Engineer: The target is bacterial calpastatin, with this sequence: MKDAYNLQRFVDAQQPLFQQVLTELEAGQKRSHWMWFVFPQIQGLGRSDTARHYAITDLDEARAYLQHPVLGPRLEQCAAIIAPQVERSARQIFSSPDDMKLHSSMTLFSIAAPERPVFQKVLDTFFGGERDAMTVNLLSR

The starting minibinder is: SADEELRADAEEVQDQLEFLREFIEQVLKAIEEEEDASEEERERYEELLERYFLDLRKARSEFKREVEEAAEEGVDEEVIREAREVLKAVEDFI

Folding the sequences together gives this model.
Amino acid sequence: MKDAYNLQRFVDAQQPLFQQVLTELEAGQKRSHWMWFVFPQIQGLGRSDTARHYAITDLDEARAYLQHPVLGPRLEQCAAIIAPQVERSARQIFSSPDDMKLHSSMTLFSIAAPERPVFQKVLDTFFGGERDAMTVNLLSR
Amino acid sequence: SADEELRADAEEVQDQLEFLREFIEQVLKAIEEEEDASEEERERYEELLERYFLDLRKARSEFKREVEEAAEEGVDEEVIREAREVLKAVEDFI
């Protein structure tokens, strides 16, 4: 299968870190630096070369990400772990500004796959069900 | 404001430094585990590390110019000092 978007970049970045990601999300407190490639955002939000490298180009890439046999299940797992944590805010779990990156990422993937309810559940739990306006604007281009 | 912008950029550079430090740690753990690293996987880690170091060096160079411009424009001296501490931390790491 051809990897038209080079989704392998996410697999490679996650490989040494993913167990740590799960441990931190289950504990309800992010403690290390992995946000760019575990909860990816639409391009146009980050300024650094690293942020741009892990930016999602458009909805077609977001859909391919979710269909990827490793990445899709990992993202749904991460979202499923935090969605029920109603006793904490996104800021308490992720700190600032990673709470805003969560908002952007879950907006992107909820639009890409509305049939997968877990992304909207994260938006409901932490963001009042509201989409990130910057992400919506960038997608309309 | 110029003060807020410089602080935000300093935080981004510090974030890149801390990410790279943590990534190296996790790669070393992965390599030392039995049955953990093929030659192909090791090559992929080396390519990623090289990219991350180049990204950090570029970010440091751009941030250094930003700090110099901010100092000439009269941005608060404490903000400039904090920004220069980030630059030094990156330089010491590299």
């Amino acid at each position: 299968m051809k990897d038209a978007y080079n989704l392998q970049r996410f697999v490679d970045a996650q490989q040494p870190l993913f167990q740590q990601v799960l441990t931190e999300l289950e504990a309800g407190q992010k403690r290390s630096h992995w946000m760019w490639f575990v909860f990816p955002q639409i391009q146009g939000l980050g300024r650094s070369d690293t942020a741009r490298h892990y930016a999602i180009t458009d909805l077609d890439e977001a859909r391919a990400y979710l269909q990827h046999p490793v990445l899709g299940p990992r993202l749904e797992q991460c979202a499923a772990i935090i969605a029920p944590q109603v006793e904490r805010s996104a800021r308490q779990i992720f700190s600032s500004p990673d709470d805003m990156k969560l908002h952007s990422s879950m907006t992107l993937f909820s639009i890409a796959a509305p049939e997968r309810p877990v992304f909207q559940k994260v938006l409901d739990t932490f963001f009042g069900g509201e989409r990130d306006a910057m992400t919506v604007n960038l997608l309309s281009r | 404001s110029a003060d807020e912008e410089l602080r935000a950029d300093a935080e981004e550079v510090q974030d890149q430094l801390e990410f790279l430090r943590e990534f190296i740690e996790q790669v070393l753990k992965a390599i030392e585990e039995e049955e953990d690293a093929s030659e192909e996987e090791r090559e992929r880690y080396e390519e990623l590390l090289e990219r991350y170091f180049l990204d950090l060096r570029k970010a440091r160079s751009e941030f250094k110019r930003e700090v110099e411009e901010a100092a000439e424009e009269g941005v608060d001296e404490e903000v400039i000092r904090e920004a220069r501490e980030v630059l030094k931390a990156v330089e010491d790491f590299i």

Analyst: All structures and binding effects discussed here come from computation, not measurement.

Engineer: Is predicted binding diminished by Q26E in the binder's first helix?

Analyst: Yes, diminished. Q26 rests against the target's L17, whereas the variant cannot be placed reliably on the target. A charge may be unwelcome beside that nonpolar side chain. The starting design remains the reference, the best so far.

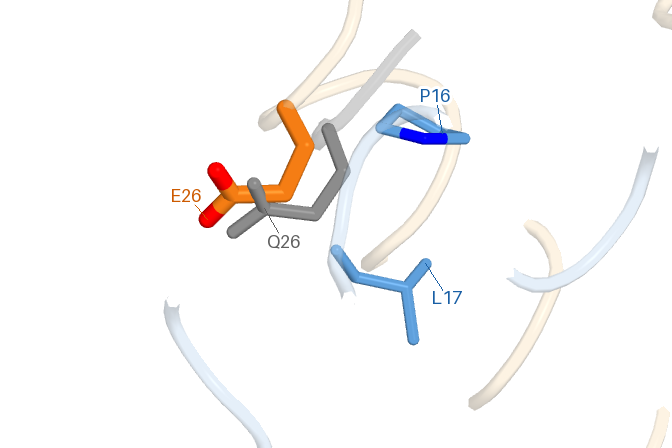
Q26E near the target's P16 and L17, with the old side chain gray, the new one orange and target residues blue. Each close-up shows one of several predicted models, with close polar atoms joined by dashes; some don't hold up in repeat predictions, and the text doesn't count them.

Engineer: Claim: E18P with R44M gives a better predicted binder than the reference. Agree or disagree?

Analyst: Disagree; it is predicted to bind worse. In the reference, E18 on the first helix hydrogen-bonds to the target's H33, and R44 on the second forms a salt bridge with the target's D12. Neither new side chain can do the same, and proline tends to disrupt helices. With no trustworthy pose, the cause stays uncertain. Both are dropped.

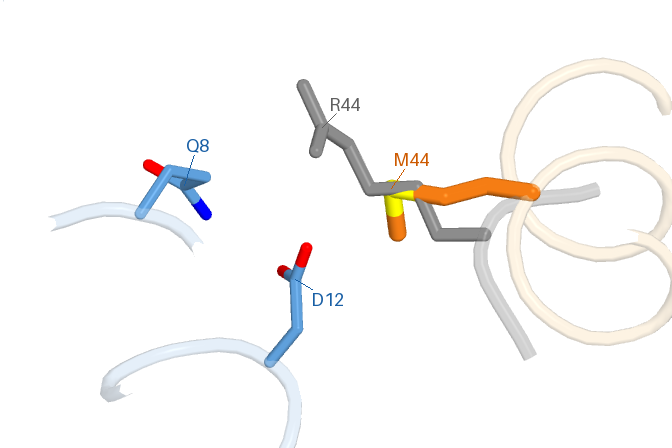
R44M near the target's Q8 and D12, with the variant laid onto the earlier design's pose.

Engineer: Rate Y45F, L48H and K58M together as positive, negative or null for predicted affinity.

Analyst: Negative, most likely, so the reference stays. These second-helix positions meet the target's P16, D12 and D49, respectively. Methionine cannot keep the lysine's salt bridge to D49, which may matter, but the variant's placement is uncertain and no replacement can be singled out.

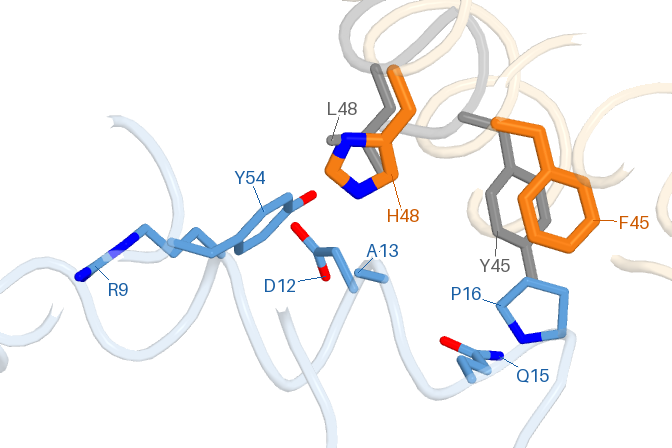
L48H and Y45F with the target's R9, D12, A13, Q15, P16 and Y54.

Engineer: Does Q16E weaken the modelled binding?

Analyst: No; it is greatly enhanced in the model. This first-helix position still lies against the target's W36, and the glutamate adds a hydrogen bond to the target's S48. A carboxylate is a strong acceptor, which plausibly explains the gain. The binder's D55 also stops pressing against the target's like-charged D49. This design becomes the reference.

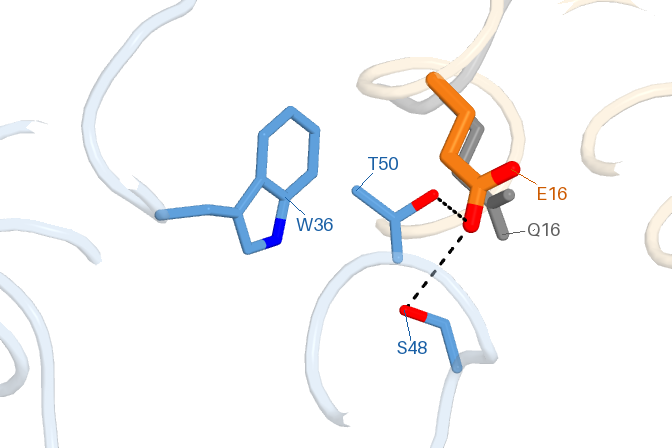
Q16E with the target's W36, S48 and T50.

Engineer: Suppose I claim that E22Q with Y45V improves predicted binding.

Analyst: I disagree; it is predicted to bind far worse, and no dependable pose emerges. The binder's E22 touches the target's S32 and hydrogen-bonds to both the backbone and side chain of H33, while the binder's Y45 covers the target's P16. Glutamine may accept those bonds less well, and valine has less reach than tyrosine. Either could be responsible, and neither is kept.

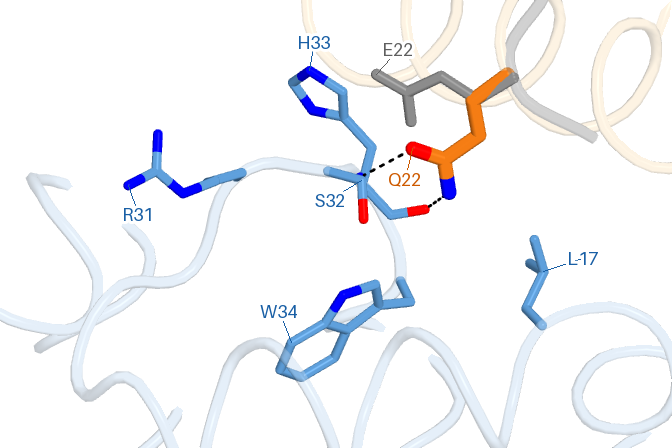
E22Q with the target's L17, R31, S32, H33 and W34.

Engineer: How do D55F and E62R together rate for predicted affinity?

Analyst: Positive, most likely. On the second helix, D55 puts a negative charge near the target's D49. Phenylalanine removes it and settles against the target's D49, T50 and H53. Position 62, previously without a lasting contact, now forms a salt bridge with D49, though it also nears the target's positive R52. The binder's E18 loses its hydrogen bond to the target's H33. Both replacements seem to suit the acidic D49, so neither gets sole credit. Both enter the reference.

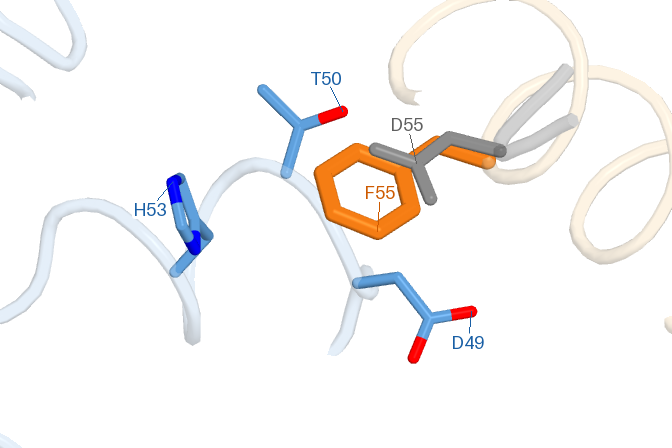
D55F with the target's D49, T50 and H53.

Engineer: Is binding expected to diminish with A59D?

Analyst: No; it is predicted to improve, making this the reference. The alanine on the second helix has no persistent contact. Aspartate reaches the target's S48 and D49 and hydrogen-bonds to the D49 backbone, which may outweigh the repulsion between the acids.

The first helix's contacts shift too. The binder's D15 meets the target's W36 and nears its D98, E16 trades the target's S48 for the T50 backbone, and the binder's Q26 and V27 leave the target's P16.

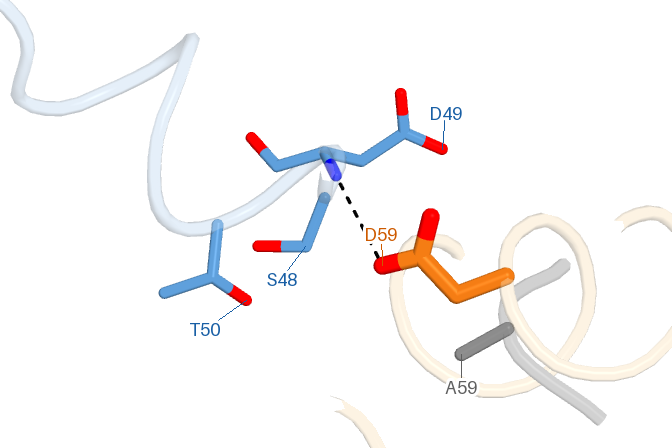
A59D with the target's S48, D49 and T50.

Engineer: Claim: the F53M design is a better predicted binder. Agree?

Analyst: Disagree; it comes out about equal. Neither side chain at this second-helix position stays in touch with the target, so there is probably little to gain or lose. F53 stays.

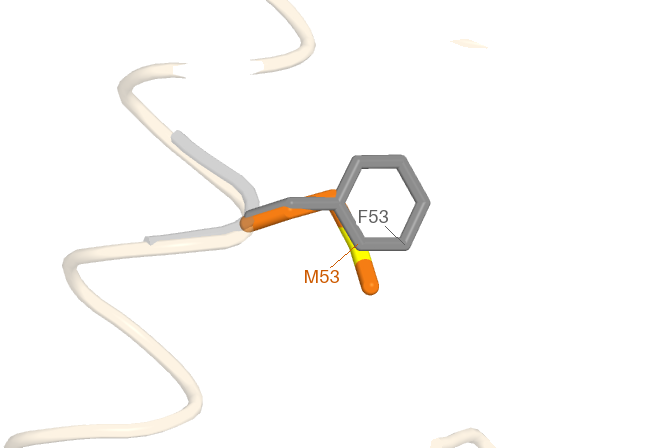
F53M, with no target residue close enough to be drawn.

Engineer: Positive, negative or null for computed affinity: D15M, E41Q and L48N together?

Analyst: Positive, most likely. The binder's D15 lies against the target's H33 and W36, close to the like-charged D98. Methionine keeps the ring contacts, reaches the target's P97 and removes that charge, a plausible benefit among these rings.

On the second helix, Q41 grazes the target's Q15 where glutamate had no lasting contact. N48 only brushes the target's D12, A13 and Y54, whereas leucine sat against D12. The binder's Q26 also returns to the target's P16. The contributions cannot be separated, and all three replacements join the reference.

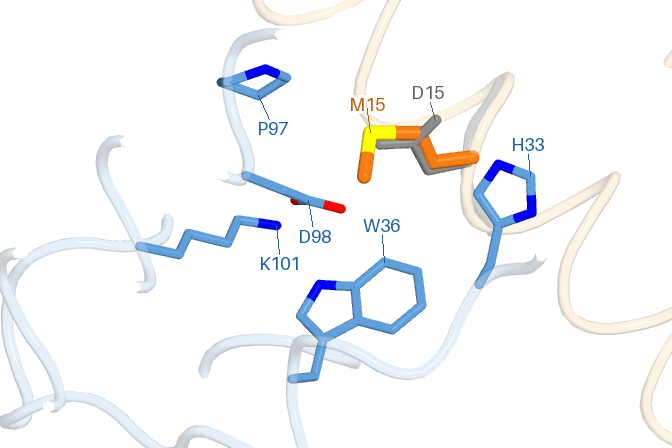
D15M with the target's H33, W36, P97, D98 and K101.

Engineer: Do E18G and F19L together diminish predicted binding?

Analyst: No, it is essentially undiminished. On the first helix, glycine gives up the hydrogen bond that E18 has regained with the target's H33. Leucine keeps the phenylalanine's contacts with the target's W36 and F37 but loses H33. The binder's F23 and V27 pick up the target's L17 and P16, respectively, perhaps compensating. The reference is unchanged.

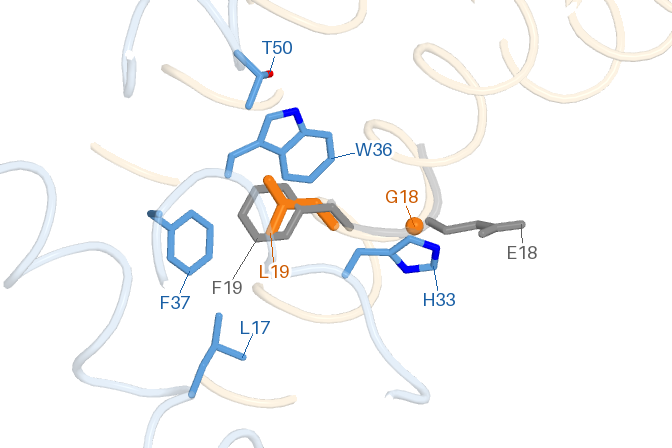
F19L and E18G with the target's L17, H33, W36, F37 and T50.

Engineer: Would you agree that E18G alone makes a better predicted binder?

Analyst: No; it is about equal. Glycine hardly reaches the target's H33, and the binder's Q26 slips off the target's P16. The glutamate's hydrogen bond therefore seems dispensable here, although removing it gains nothing. E18 stays.

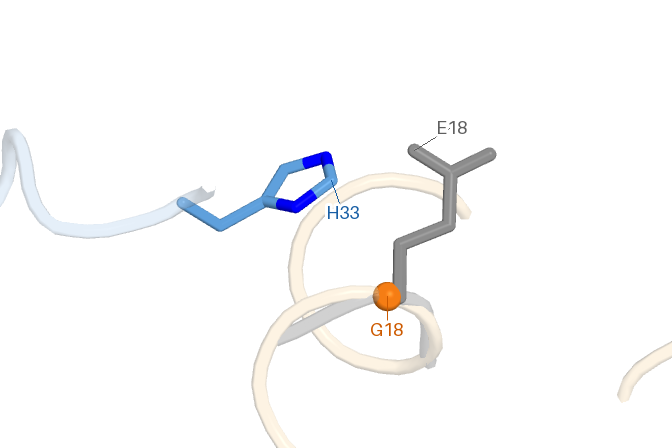
E18G with the target's H33.

Engineer: Rate E12Y, F55N and K58Y together for predicted affinity.

Analyst: Strongly negative, most likely, with no credible placement on the target. The binder's E12, on the first helix, hydrogen-bonds to the target's W36 and S48 and forms a salt bridge with its K101. Tyrosine is bulkier and uncharged. Asparagine at 55 offers less surface to the target's D49, T50 and H53, while the binder's K58 only skims D49 by this stage. The changes at 12 and 55 are the likelier causes, but neither is isolated. All are dropped.

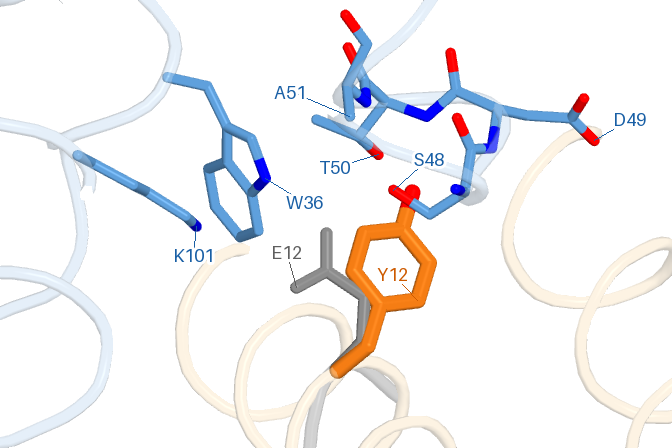
E12Y with the target's W36, S48, D49, T50, A51 and K101, the variant laid onto the earlier design's pose.

Engineer: Does modelled binding suffer with E11T, Y45F and Y52F?

Analyst: No, it stays about the same. On the first helix, threonine has less contact with the target's P97 than glutamate does. On the second, F45 still covers the target's Q15 and P16, and F52 still meets its Y54, without the hydrogen bond. Some contacts shift elsewhere, but the rings appear to matter more than their hydroxyls. The reference stands.

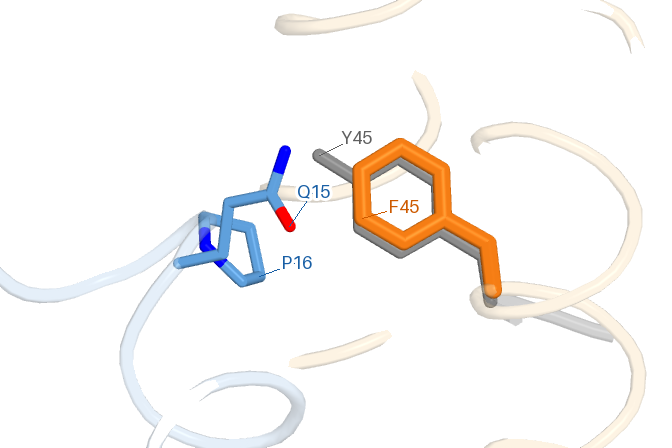
Y45F with the target's Q15 and P16.

Engineer: Claim: Y52F by itself is predicted to beat the reference.

Analyst: Disagree; it is about equal, and is not adopted. The ring again stays against the target's Y54, suggesting that the lost hydrogen bond adds little. The binder's N48 gains a hydrogen bond to the target's D12 backbone, while the binder's R44 leaves D12 and E16 loses its bond to the target's T50 backbone.

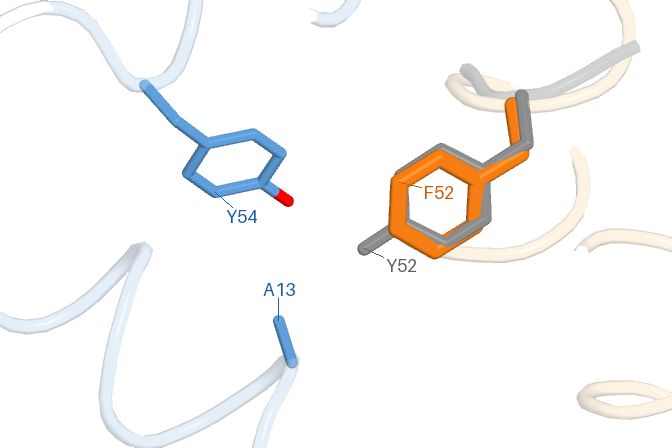
Y52F with the target's A13 and Y54.

Engineer: What is the predicted rating for E12L, E18K and D59E together?

Analyst: Strongly negative, most likely. Leucine at 12 has no lasting contact, forfeiting the bonds to the target's W36, S48 and K101. The binder's K18 touches the target's H33 without a hydrogen bond. E59 keeps the bond to the target's D49 backbone but lies less closely against that residue. The binder's E11 and M15 also leave the target's P97, and E16 loses the T50 backbone bond.

Both designs that replace E12 fare much worse in the predictions, which points to that glutamate, though each carries other changes. None of these is kept.

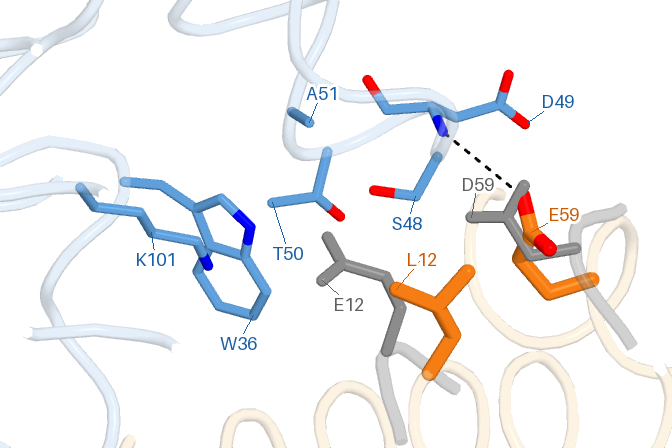
D59E and E12L with the target's W36, S48, D49, T50, A51 and K101.

Engineer: Is predicted binding diminished by E11R with N48T?

Analyst: No, it is about level. The binder's R11 rests on the target's P97 as glutamate does, so the sign of the charge seems unimportant there. T48 keeps only a faint contact with the target's D12. The binder's M15 leaves P97, while its F23 and V27 gain contacts around the target's A13, P16 and L17, possibly balancing that loss. The reference holds.

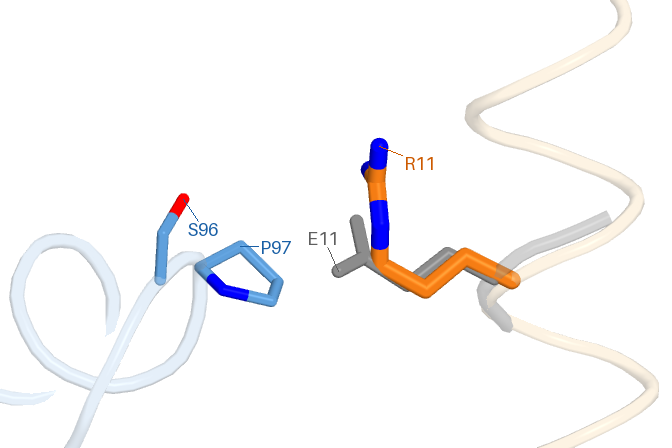
E11R with the target's S96 and P97.

Engineer: Claim: E18D, R44M and Y45F together make a better predicted binder. Agree?

Analyst: Disagree; it is about equal, so the reference stays. The shorter D18 touches the target's H33 without hydrogen bonding, and F45 keeps the target's P16 but loses Q15. M44 lies against the target's D12 just as R44 does, since the arginine no longer forms its salt bridge in this reference. That may explain the tolerance now, or the proline may have caused the earlier predicted loss with E18P and R44M.

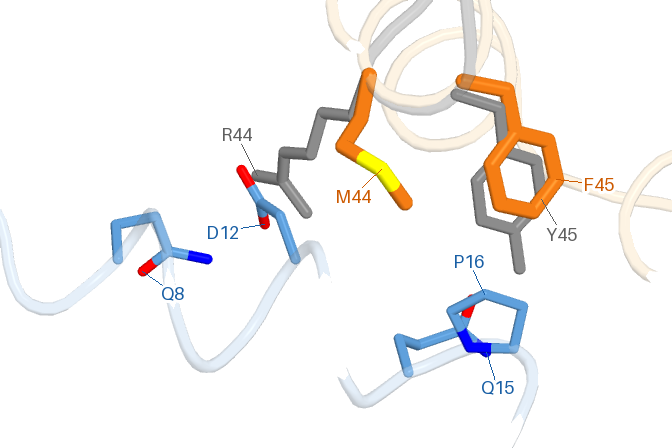
R44M and Y45F with the target's Q8, D12, Q15 and P16.

Engineer: Which design is best overall?

Analyst: The one carrying D15M, Q16E, E41Q, L48N, D55F, A59D and E62R. It is predicted to bind far better than the start, with a confidently modelled interface. Its sequence is: SADEELRADAEEVQMELEFLREFIEQVLKAIEEEEDASEEQRERYEENLERYFLFLRKDRSRFKREVEEAAEEGVDEEVIREAREVLKAVEDFI

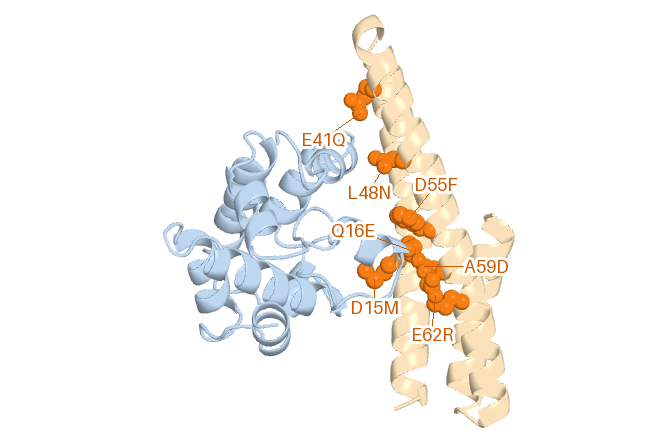
The final complex, with the target pale blue, the binder pale orange and side chains that differ from the start as orange spheres.

Engineer: What does this target want from a binder?

Analyst: The predictions favor acidic side chains that accept hydrogen bonds: the binder's E16 and D59 at the target's S48 to T50, each supported by a single replacement. Less directly, they favor the binder's E12 at the target's W36, S48 and K101, and the binder's E22 at the target's H33.

Nonpolar side chains appear to suit binder positions 15 and 19 around the target's W36, and rings suit 45, 52 and 55 against the target's P16, Y54 and H53, respectively. Binder positions 11, 18 and 53 tolerate several changes, as do the tyrosine hydroxyls.

The predictions disfavor glutamate at 26, at least in the starting design. From combined replacements, they also caution against losing E12 or E22, shrinking Y45 or F55, and putting proline in the first helix.